# Designing an antibody against a phosphopantetheine attachment site domain

This site poses a problem of mixed chemistry: nonpolar and aromatic side chains lie along short helices among many carboxylates, so a binder must cover greasy surface without stranding nearby charges. The target is a phosphopantetheine attachment site domain protein from Micromonosporaceae, and the binder is an antibody Fv. Every structure and outcome here was predicted by computer, with no assay behind it.

Target: MTTTTRTEIEIADWLTERVAYYLETPAEGVDRSAQLSDLGFDSVYAMTLSGDIEEWLNIEIDATVAWDHPTVLALAGYLHERLTGG

Starting design: VH: EVQLEESGGGLVTPGGSLRLSCAASGYTYIFLLESWVRQTPEKRLEWVAFILHPSGRKSYPDTVKGRFTISRDDAKNTLYLQMSSLQSEDTAMYYCTRLDGTGLQYWGRGTTLTVSS VL: QAVVTQESALTTSPGETVTLTCRSSTGAVLDRLVVNWVQEKPDHLFTGLIGATSNRIAGVPVRFSGSLIGGKAALTITGAQTEDEAIYFCALIDHKYPVFGGGTKLTVL

Folding the sequences together gives this model.
Amino acid sequence: MTTTTRTEIEIADWLTERVAYYLETPAEGVDRSAQLSDLGFDSVYAMTLSGDIEEWLNIEIDATVAWDHPTVLALAGYLHERLTGG
Amino acid sequence: EVQLEESGGGLVTPGGSLRLSCAASGYTYIFLLESWVRQTPEKRLEWVAFILHPSGRKSYPDTVKGRFTISRDDAKNTLYLQMSSLQSEDTAMYYCTRLDGTGLQYWGRGTTLTVSS
Amino acid sequence: QAVVTQESALTTSPGETVTLTCRSSTGAVLDRLVVNWVQEKPDHLFTGLIGATSNRIAGVPVRFSGSLIGGKAALTITGAQTEDEAIYFCALIDHKYPVFGGGTKLTVL
């Protein structure tokens, strides 16, 4: 059980860095509103991103999270809700 | 081509310890998952450890948790499996594997561990 | 915990098309999972064939293809050859742990 004060903006920034890492592009080149699949983010990267999130935030999430919340901004919002209870 | 070569297998008595190594060569791709998989004498495949990258998150099944440790030496491009408190049920052929960014999985040739009195 | 089920054995003839399947106890196998196919030949030689459902490893003959059919992962061998006699494992991989099927023994007579 982990309590965190991370903001939605901090989560979005962190996700942006990770997506940039997987796509081998600068972080400022990641369109946070674009569908991750349109950026070239596939099932292998979604799998590893899910593990990255669990390790960073110490929560359990489904492997489907990047499809259910398919933009950096949507995913950040979802994760922030998970950490704050709603 | 990624080529993986395991070493360090052998004969160990129950309660013993052993470290397996897996040297990789020909590697130019981002790799996202590294693992140790064993094939038992009954021909079943079982994972025994893995690391996700870049997070470094490690996972183990309950059957080996607390006894086995996966680790990596980036400078040597080598994956390790440190095993302790070995039991006869750990007798198997041990393989290292890698999953690259395109989802392709590469296997080594394996190294044999026998745990016997 | 998921159980991955494969046919235990299949028999085919040279030149025939055969399809091996891989089913998960937790539901349909969708492209959200990483699906790999691995061939085992004597002596204990494992070779990756297909990753991410349909990506063929370099050097794997084009007669091997991977797909999703009816909620299952499928490995299809189009024009089977005698050297394709082997055991074929599927693996379903996610961020928590990989799960292997029990393997399908393919006999080519």
């Amino acid at each position: 059980m982990t309590t965190t004060t991370r903001t939605e903006i901090e989560i979005a920034d962190w996700l942006t860095e990770r997506v940039a890492y997987y796509l081998e592009t600068p972080a400022e080149g990641v369109d946070r509103s674009a569908q991750l699949s349109d950026l070239g983010f596939d099932s292998v990267y979604a799998m590893t991103l899910s593990g990255d999130i669990e390790e960073w935030l110490n929560i359990e999430i489904d492997a489907t999270v990047a499809w259910d919340h398919p933009t950096v901004l949507a995913l950040a919002g979802y994760l922030h809700e998970r950490l704050t209870g709603g | 081509e990624v080529q993986l070569e395991e070493s360090g297998g052998g004969l160990v008595t129950p309660g013993g310890s052993l470290r397996l190594s897996c040297a990789a060569s020909g590697y130019t791709y981002i790799f996202l998952l590294e693992s140790w998989v064993r094939q038992t004498p009954e021909k079943r495949l079982e994972w025994v450890a893995f690391i996700l990258h870049p997070s470094g998150r490690k996972s183990y099944p309950d059957t080996v948790k607390g006894r086995f440790t996966i680790s990596r030496d980036d400078a040597k491009n080598t994956l390790y499996l440190q095993m302790s408190s070995l039991q006869s049920e750990d007798t198997a052929m041990y393989y290292c594997t890698r999953l690259d960014g395109t989802g392709l999985q590469y296997w080594g040739r394996g190294t044999t561990l026998t745990v016997s009195s | 915990q998921a159980v991955v089920t494969q046919e235990s054995a299949l028999t085919t003839s040279p030149g025939e098309t055969v399809t091996l399947t891989c089913r998960s106890s937790t539901g349909a196998v969708l492209d959200r999972l990483v699906v790999n196919w691995v061939q085992e030949k004597p002596d204990h030689l494992f070779t990756g064939l297909i990753g991410a459902t349909s990506n063929r490893i370099a050097g794997v003959p084009v007669r091997f293809s991977g797909s999703l059919i009816g909620g299952k992962a499928a490995l299809t061998i189009t024009g089977a050859q005698t050297e394709d006699e082997a055991i074929y494992f599927c693996a379903l991989i996610d961020h928590k742990y990989p799960v292997f099927g029990g393997g399908t023994k393919l006999t080519v007579l």

H: and L: mark the antibody's heavy and light chains, each numbered sequentially; unprefixed residues belong to the target. Each round was built on and compared with the working design, the best up to that point.

## CDR-H1 and CDR-H2

Round 1 made H:I30R in CDR-H1, where isoleucine had rested against Glu24. The mutation was predicted to improve binding and was kept. Arginine formed a salt bridge with Glu24 and hydrogen-bonded to the backbone of Tyr21 and Tyr22, so its long, charged side chain probably satisfied polar groups that isoleucine could not.

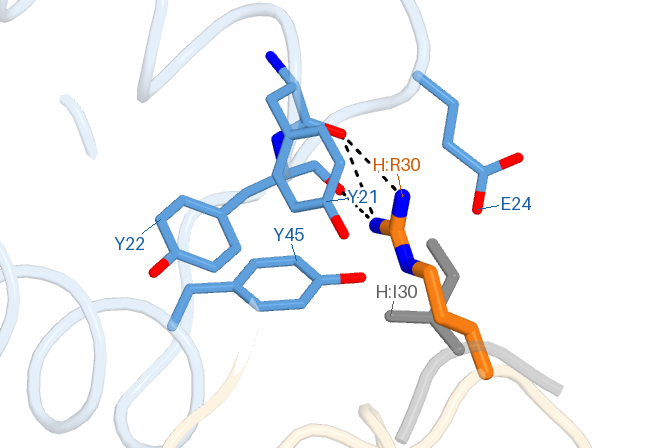
H:I30R beside Tyr21, Tyr22, Glu24 and Tyr45, with the old side chain gray, the new one orange and target residues blue. Only one of the repeated predictions is pictured each time, with dashes for its possible hydrogen bonds; the text counts only contacts that most of the models share.

Round 2 introduced H:L52M/H:R57Y in CDR-H2. Leucine had only grazed Met47, Thr48 and Gly51, while arginine met Gly51 and paired with Glu54. Computed binding went up, and both were carried forward. Methionine settled against Met47 and Thr48; tyrosine covered Gly51, Glu54 and Glu55 and hydrogen-bonded to Glu54. Fuller coverage of the helix may have outweighed the lost salt bridge.

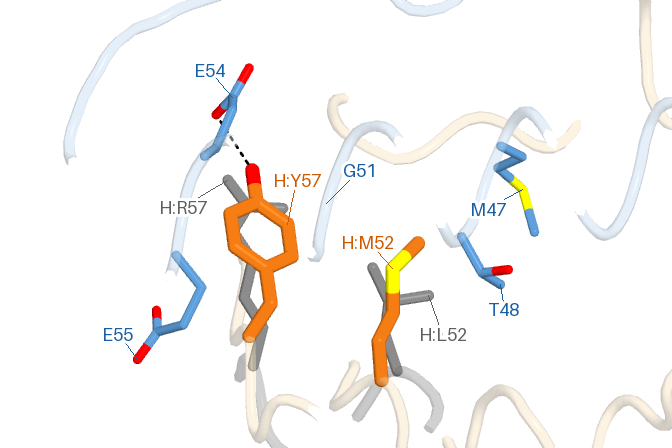
H:L52M/H:R57Y with Met47, Thr48, Gly51, Glu54 and Glu55.

## The central helix and its flanks

Round 3 combined H:L32I/L:A52D/L:D94E. The leucine had contacted Tyr22, Tyr45 and Thr48, the alanine had brushed Ser43 and Val44, and the aspartate had touched Ala63. Predicted binding fell sharply, and the set was dropped. No reliable complex emerged, leaving the cause unknown.

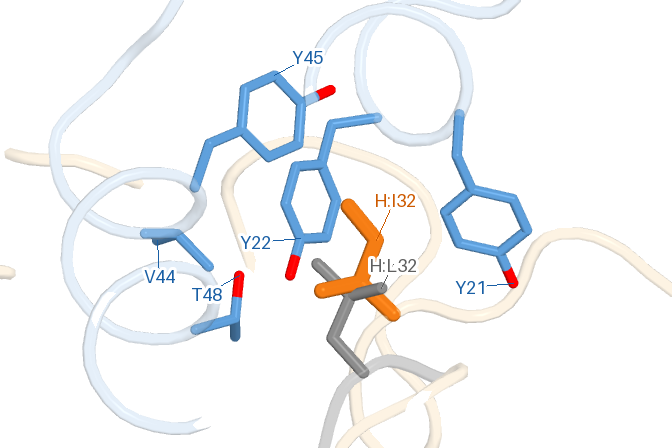
H:L32I with Tyr21, Tyr22, Val44, Tyr45 and Thr48.

Round 4 tested H:P54A alone, replacing a proline that leaned on Tyr21. It came out far behind in the prediction and was discarded. Alanine still reached Tyr21, but H:Met52 lost Met47 and H:Tyr57 lost its hydrogen bond to Glu54. In this background, proline may have helped position its neighbors.

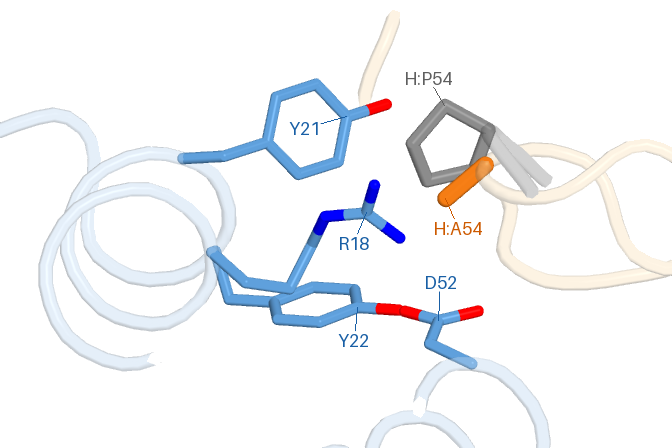
H:P54A with Arg18, Tyr21, Tyr22 and Asp52.

Round 5 paired L:R32K/L:N55K. The CDR-L1 arginine had lain against Thr64 and Trp67 and bridged to Asp68; the CDR-L2 asparagine had no stable partner. The pair was expected to reduce affinity greatly and was rejected. L:Lys32 preserved arginine's contacts, and L:Lys55 just reached Asp42. Some heavy-chain packing loosened, but the local contacts did not explain the drop.

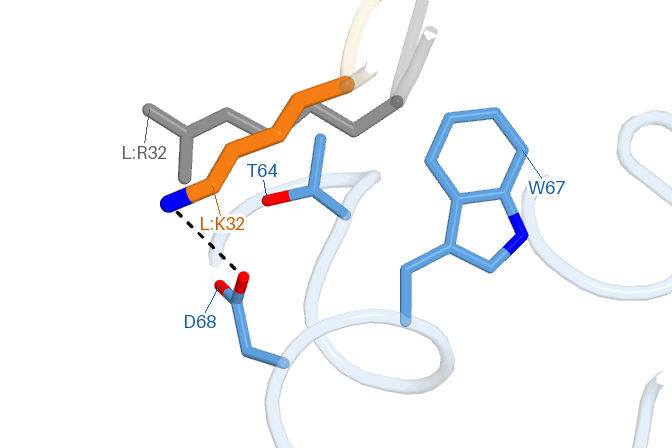
L:R32K with Thr64, Trp67 and Asp68, the old binder laid onto the new pose.

Round 6 made H:Y57L/H:L99I/L:L33N. Tyrosine had spanned Gly51, Glu54 and Glu55, while H:Leu99 skimmed Val44 and Met47 and L:Leu33 skimmed Ser43. Computed binding went down, so the working design stood. H:Ile99 met Val44 and L:Asn33 made no lasting contact. H:Leu57 gave up Glu55 and the Glu54 hydrogen bond, and H:Ser55 let go of Asp52; weaker polar pairing was a plausible cause.

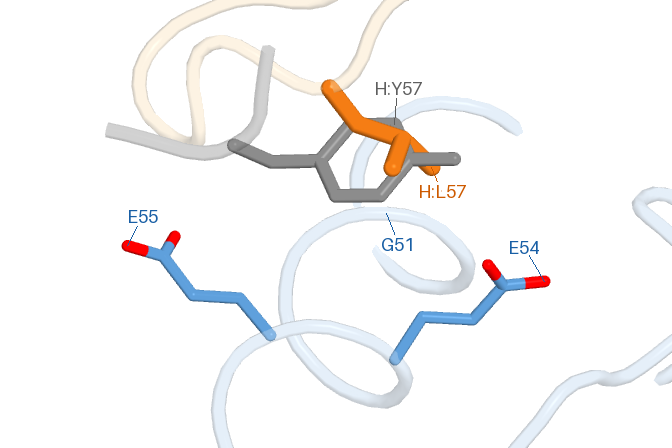
H:Y57L with Gly51, Glu54 and Glu55.

## CDR-L1 and CDR-H2

Round 7 lengthened an aspartate at the fringe of Ser43 and Trp67 with L:D31E. This was predicted to impair binding severely and was not kept. The complex could not be placed with confidence. Since the charge was unchanged, aspartate's shorter reach may have mattered, perhaps for loop shape.

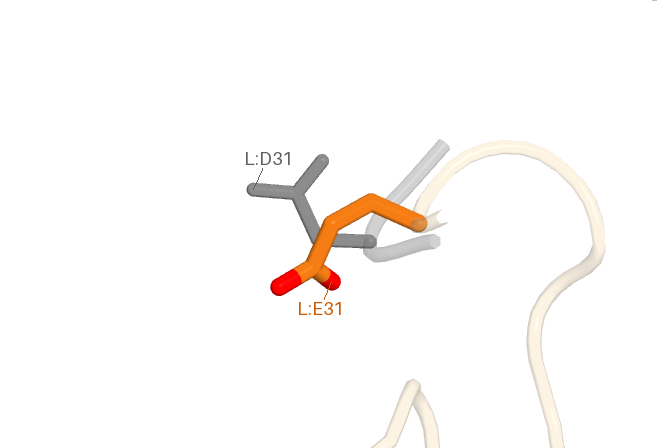
L:D31E, with no target residue near enough to draw.

Round 8 tried H:M52L/L:Y97P. Methionine had contacted Met47 and Thr48, whereas the CDR-L3 tyrosine had no consistent target contact. The pair finished far behind in the prediction and was set aside. Leucine merely grazed Thr48 and Gly51, and proline found no partner. Either thinner packing or a distorted CDR-L3 could have been responsible.

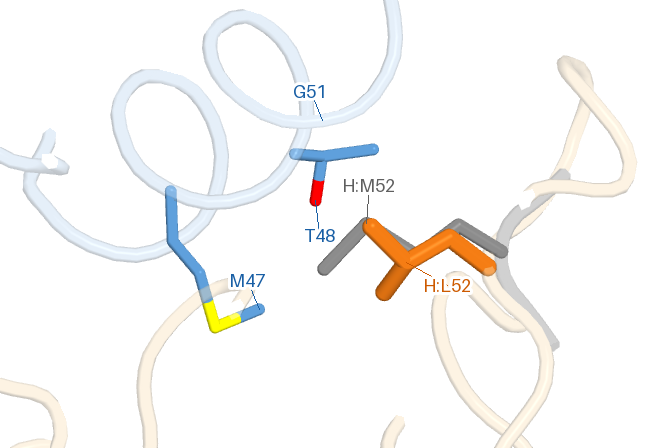
H:M52L with Met47, Thr48 and Gly51.

Round 9 brought H:P54L/H:Y57R/H:G103A. Proline had touched Tyr21, tyrosine had covered Gly51, Glu54 and Glu55, and glycine had lain near Val44. Expected affinity dropped steeply, and none was retained. Leucine added Arg18 and Tyr22, arginine regained its Glu54 salt bridge, and alanine made no steady contact. However, H:Met52 and L:Ile93 both lost Met47, suggesting that gains at the rim cost contact at the center.

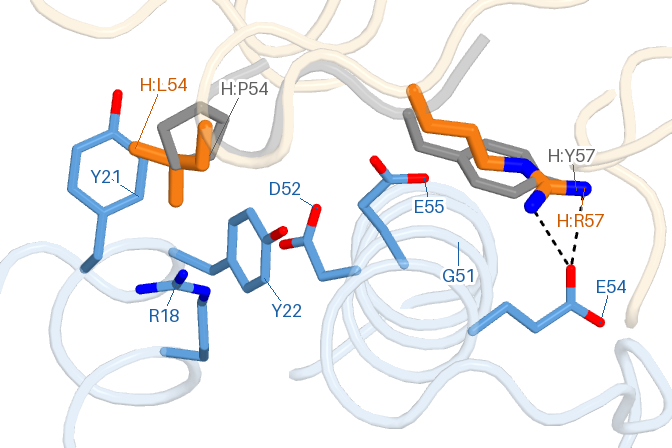
H:P54L/H:Y57R with Arg18, Tyr21, Tyr22, Gly51, Asp52, Glu54 and Glu55.

Round 10 applied H:S55N/H:Y57I/H:T102K. Serine had hydrogen-bonded to Asp52 and nestled against it and Glu55, tyrosine had engaged Gly51, Glu54 and Glu55, and threonine had brushed Val44. Computed binding went far down, and the set was abandoned. Asparagine kept only the hydrogen bond, isoleucine only Glu55, and lysine stayed marginal. The acidic end of the helix was probably left poorly covered.

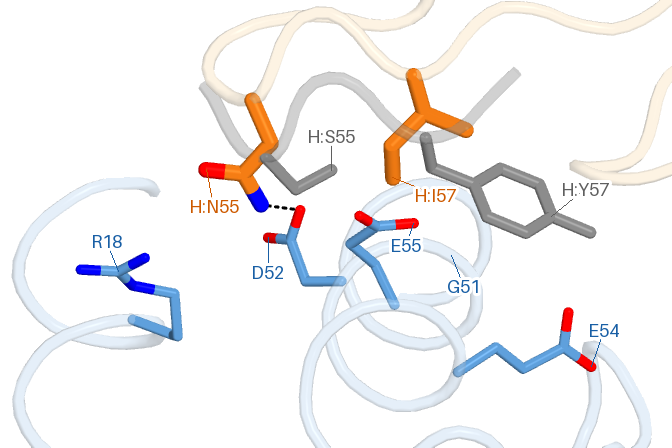
H:S55N/H:Y57I with Arg18, Gly51, Asp52, Glu54 and Glu55.

## The light-chain edge

Round 11 made L:R32Y/L:L33F/L:D94Q. Arginine had engaged Thr64, Trp67 and Asp68, leucine had skimmed Ser43, and aspartate had touched Ala63. The trio was predicted to impair binding heavily and was dropped. Tyrosine retained Thr64 and Trp67 but could not form the Asp68 salt bridge, phenylalanine gained nothing, and glutamine eased away from Ala63. Several CDR-H2 contacts also slipped, so no single cause stood out.

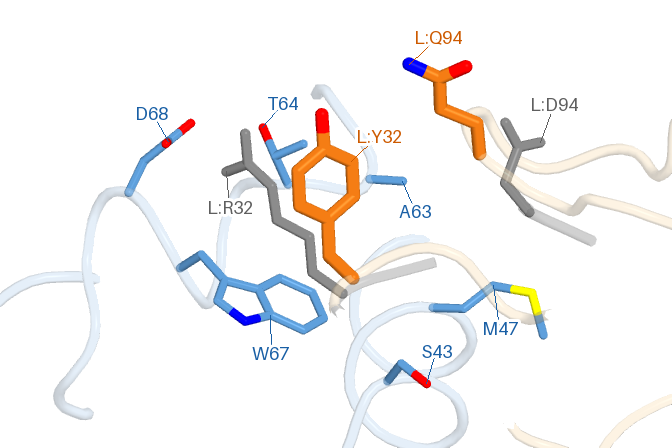
L:R32Y/L:D94Q with Ser43, Met47, Ala63, Thr64, Trp67 and Asp68.

Round 12 combined H:P54A/L:R32K/L:I93Q, whose original residues met Tyr21, the Thr64–Trp67–Asp68 patch and Met47, respectively. It came out ahead in the prediction and became the working design. Alanine kept Tyr21, lysine held only Trp67, and glutamine kept Met47, while H:Met52 gained Gly51 and L:His95 gained Met47. A closer fit on the central helix may have helped. H:P54A had fared badly alone, so its effect apparently depended on context; L:I93Q was never tested separately.

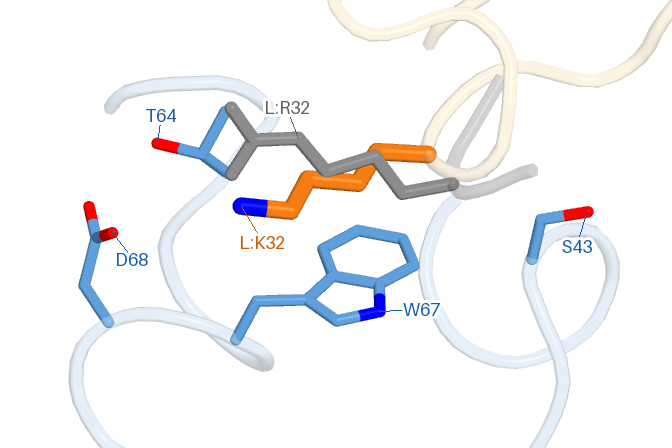
L:R32K with Ser43, Thr64, Trp67 and Asp68.

Round 13 introduced L:V29D at a CDR-L1 position with no lasting target contact. It was expected to enhance affinity and was kept. Aspartate found no partner either, so the contacts offered no explanation.

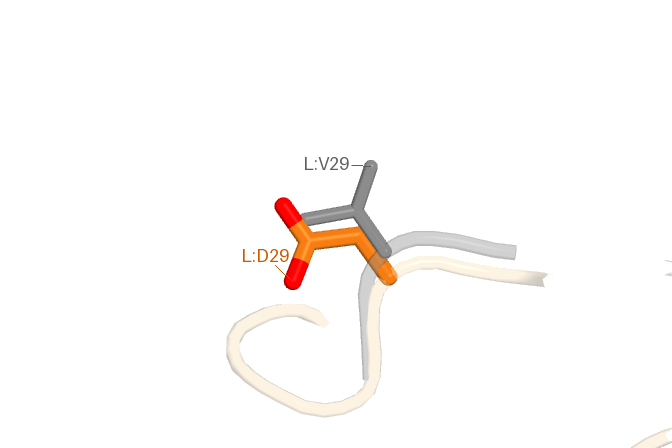
L:V29D, with no target residue within drawing range.

## CDR-H3 and the surrounding loops

Round 14 tested H:G101L, replacing a glycine that lightly touched Val44 and Tyr45. Computed binding went down, and glycine stayed. The new residue made a backbone hydrogen bond to Tyr45, but H:Arg30 lost its bond to the Tyr22 backbone. Leucine's bulk may have disturbed that neighboring anchor.

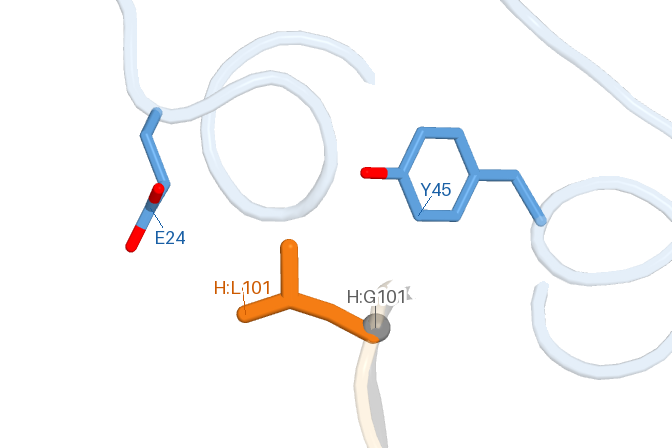
H:G101L with Glu24 and Tyr45.

Round 15 made H:G101P/L:N55K/L:P98A. The glycine had brushed Val44 and Tyr45, and neither light-chain residue had held the target. The set was predicted to improve binding and was adopted. Proline lay against Tyr45, lysine formed a salt bridge with Asp42, and alanine stayed out of contact. H:Leu32 and H:Leu99 also gained Val44, though a few contacts elsewhere lapsed. A compact ring and a new charge pair plausibly helped, but neither was isolated.

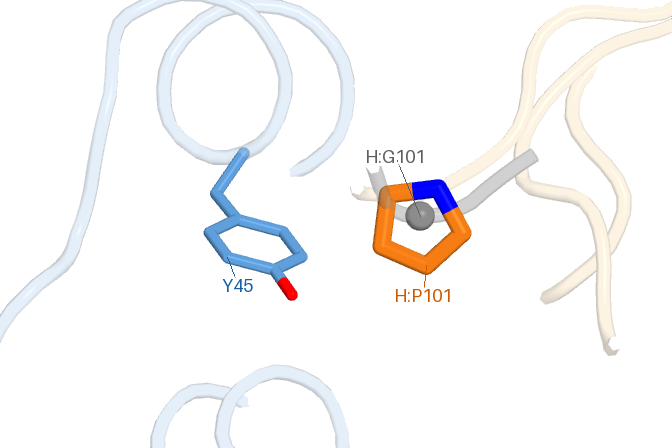
H:G101P beside Tyr45.

Round 16 tried H:M52L/H:A54E/L:D94N. Methionine had covered Met47, Thr48 and Gly51, alanine had touched Tyr21, and aspartate had touched Ala63. Predicted binding was essentially unchanged, and the working design stood. Glutamate bridged to Arg18 and hydrogen-bonded to Tyr21, leucine lost Met47, and asparagine kept Ala63. Gains and losses may have canceled.

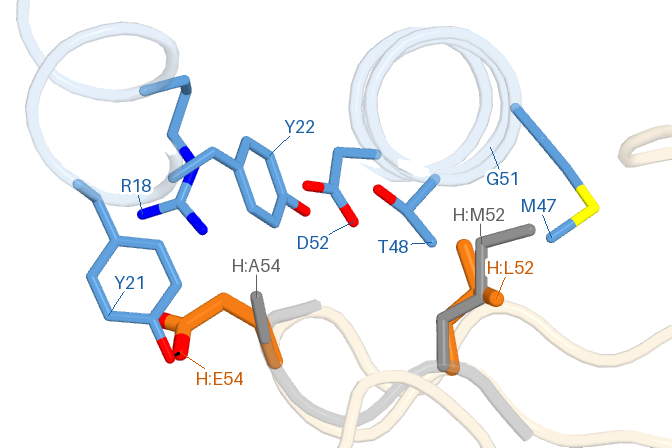
H:M52L/H:A54E with Arg18, Tyr21, Tyr22, Met47, Thr48, Gly51 and Asp52.

## What this target wants

The best design came from round 15. It had a confidently modeled interface and stood far ahead of the start in predicted binding.

Final design: VH: EVQLEESGGGLVTPGGSLRLSCAASGYTYRFLLESWVRQTPEKRLEWVAFIMHASGYKSYPDTVKGRFTISRDDAKNTLYLQMSSLQSEDTAMYYCTRLDPTGLQYWGRGTTLTVSS VL: QAVVTQESALTTSPGETVTLTCRSSTGADLDKLVVNWVQEKPDHLFTGLIGATSKRIAGVPVRFSGSLIGGKAALTITGAQTEDEAIYFCALQDHKYAVFGGGTKLTVL

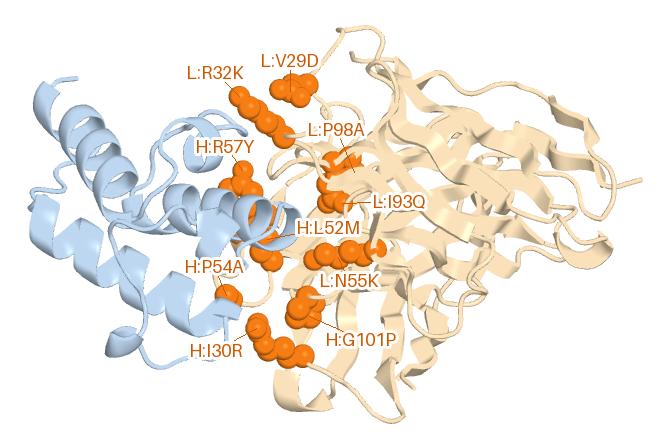
The final complex, target pale blue and binder pale orange, with side chains that differ from the start as orange spheres.

The predictions favored close, largely nonpolar coverage of the center. H:Leu32, H:Leu99 and the compact H:Pro101 covered the Val44–Tyr45 patch, while the flexible H:Met52, L:Val34 and L:Gln93 surrounded Met47.

At the acidic rim, they favored cations and hydrogen-bond donors. H:Arg30, the clearest isolated gain with a visible explanation, paired with Glu24. In the final model L:Lys55 paired with Asp42, L:Lys96 with Glu54 and Glu60, and L:Lys32 once more with Asp68. H:Ser55 bonded to Asp52, and the rings of H:Tyr57 and L:His95 combined packing with hydrogen bonds to Glu54.

The predictions disfavored glutamate for L:Asp31, leucine at H:101 and every combination that removed H:Tyr57. They also cautioned against judging mutations by added contacts or outside their context: H:P54A, L:R32K and L:N55K each appeared in a design computed to be far worse, yet all belonged to the best one.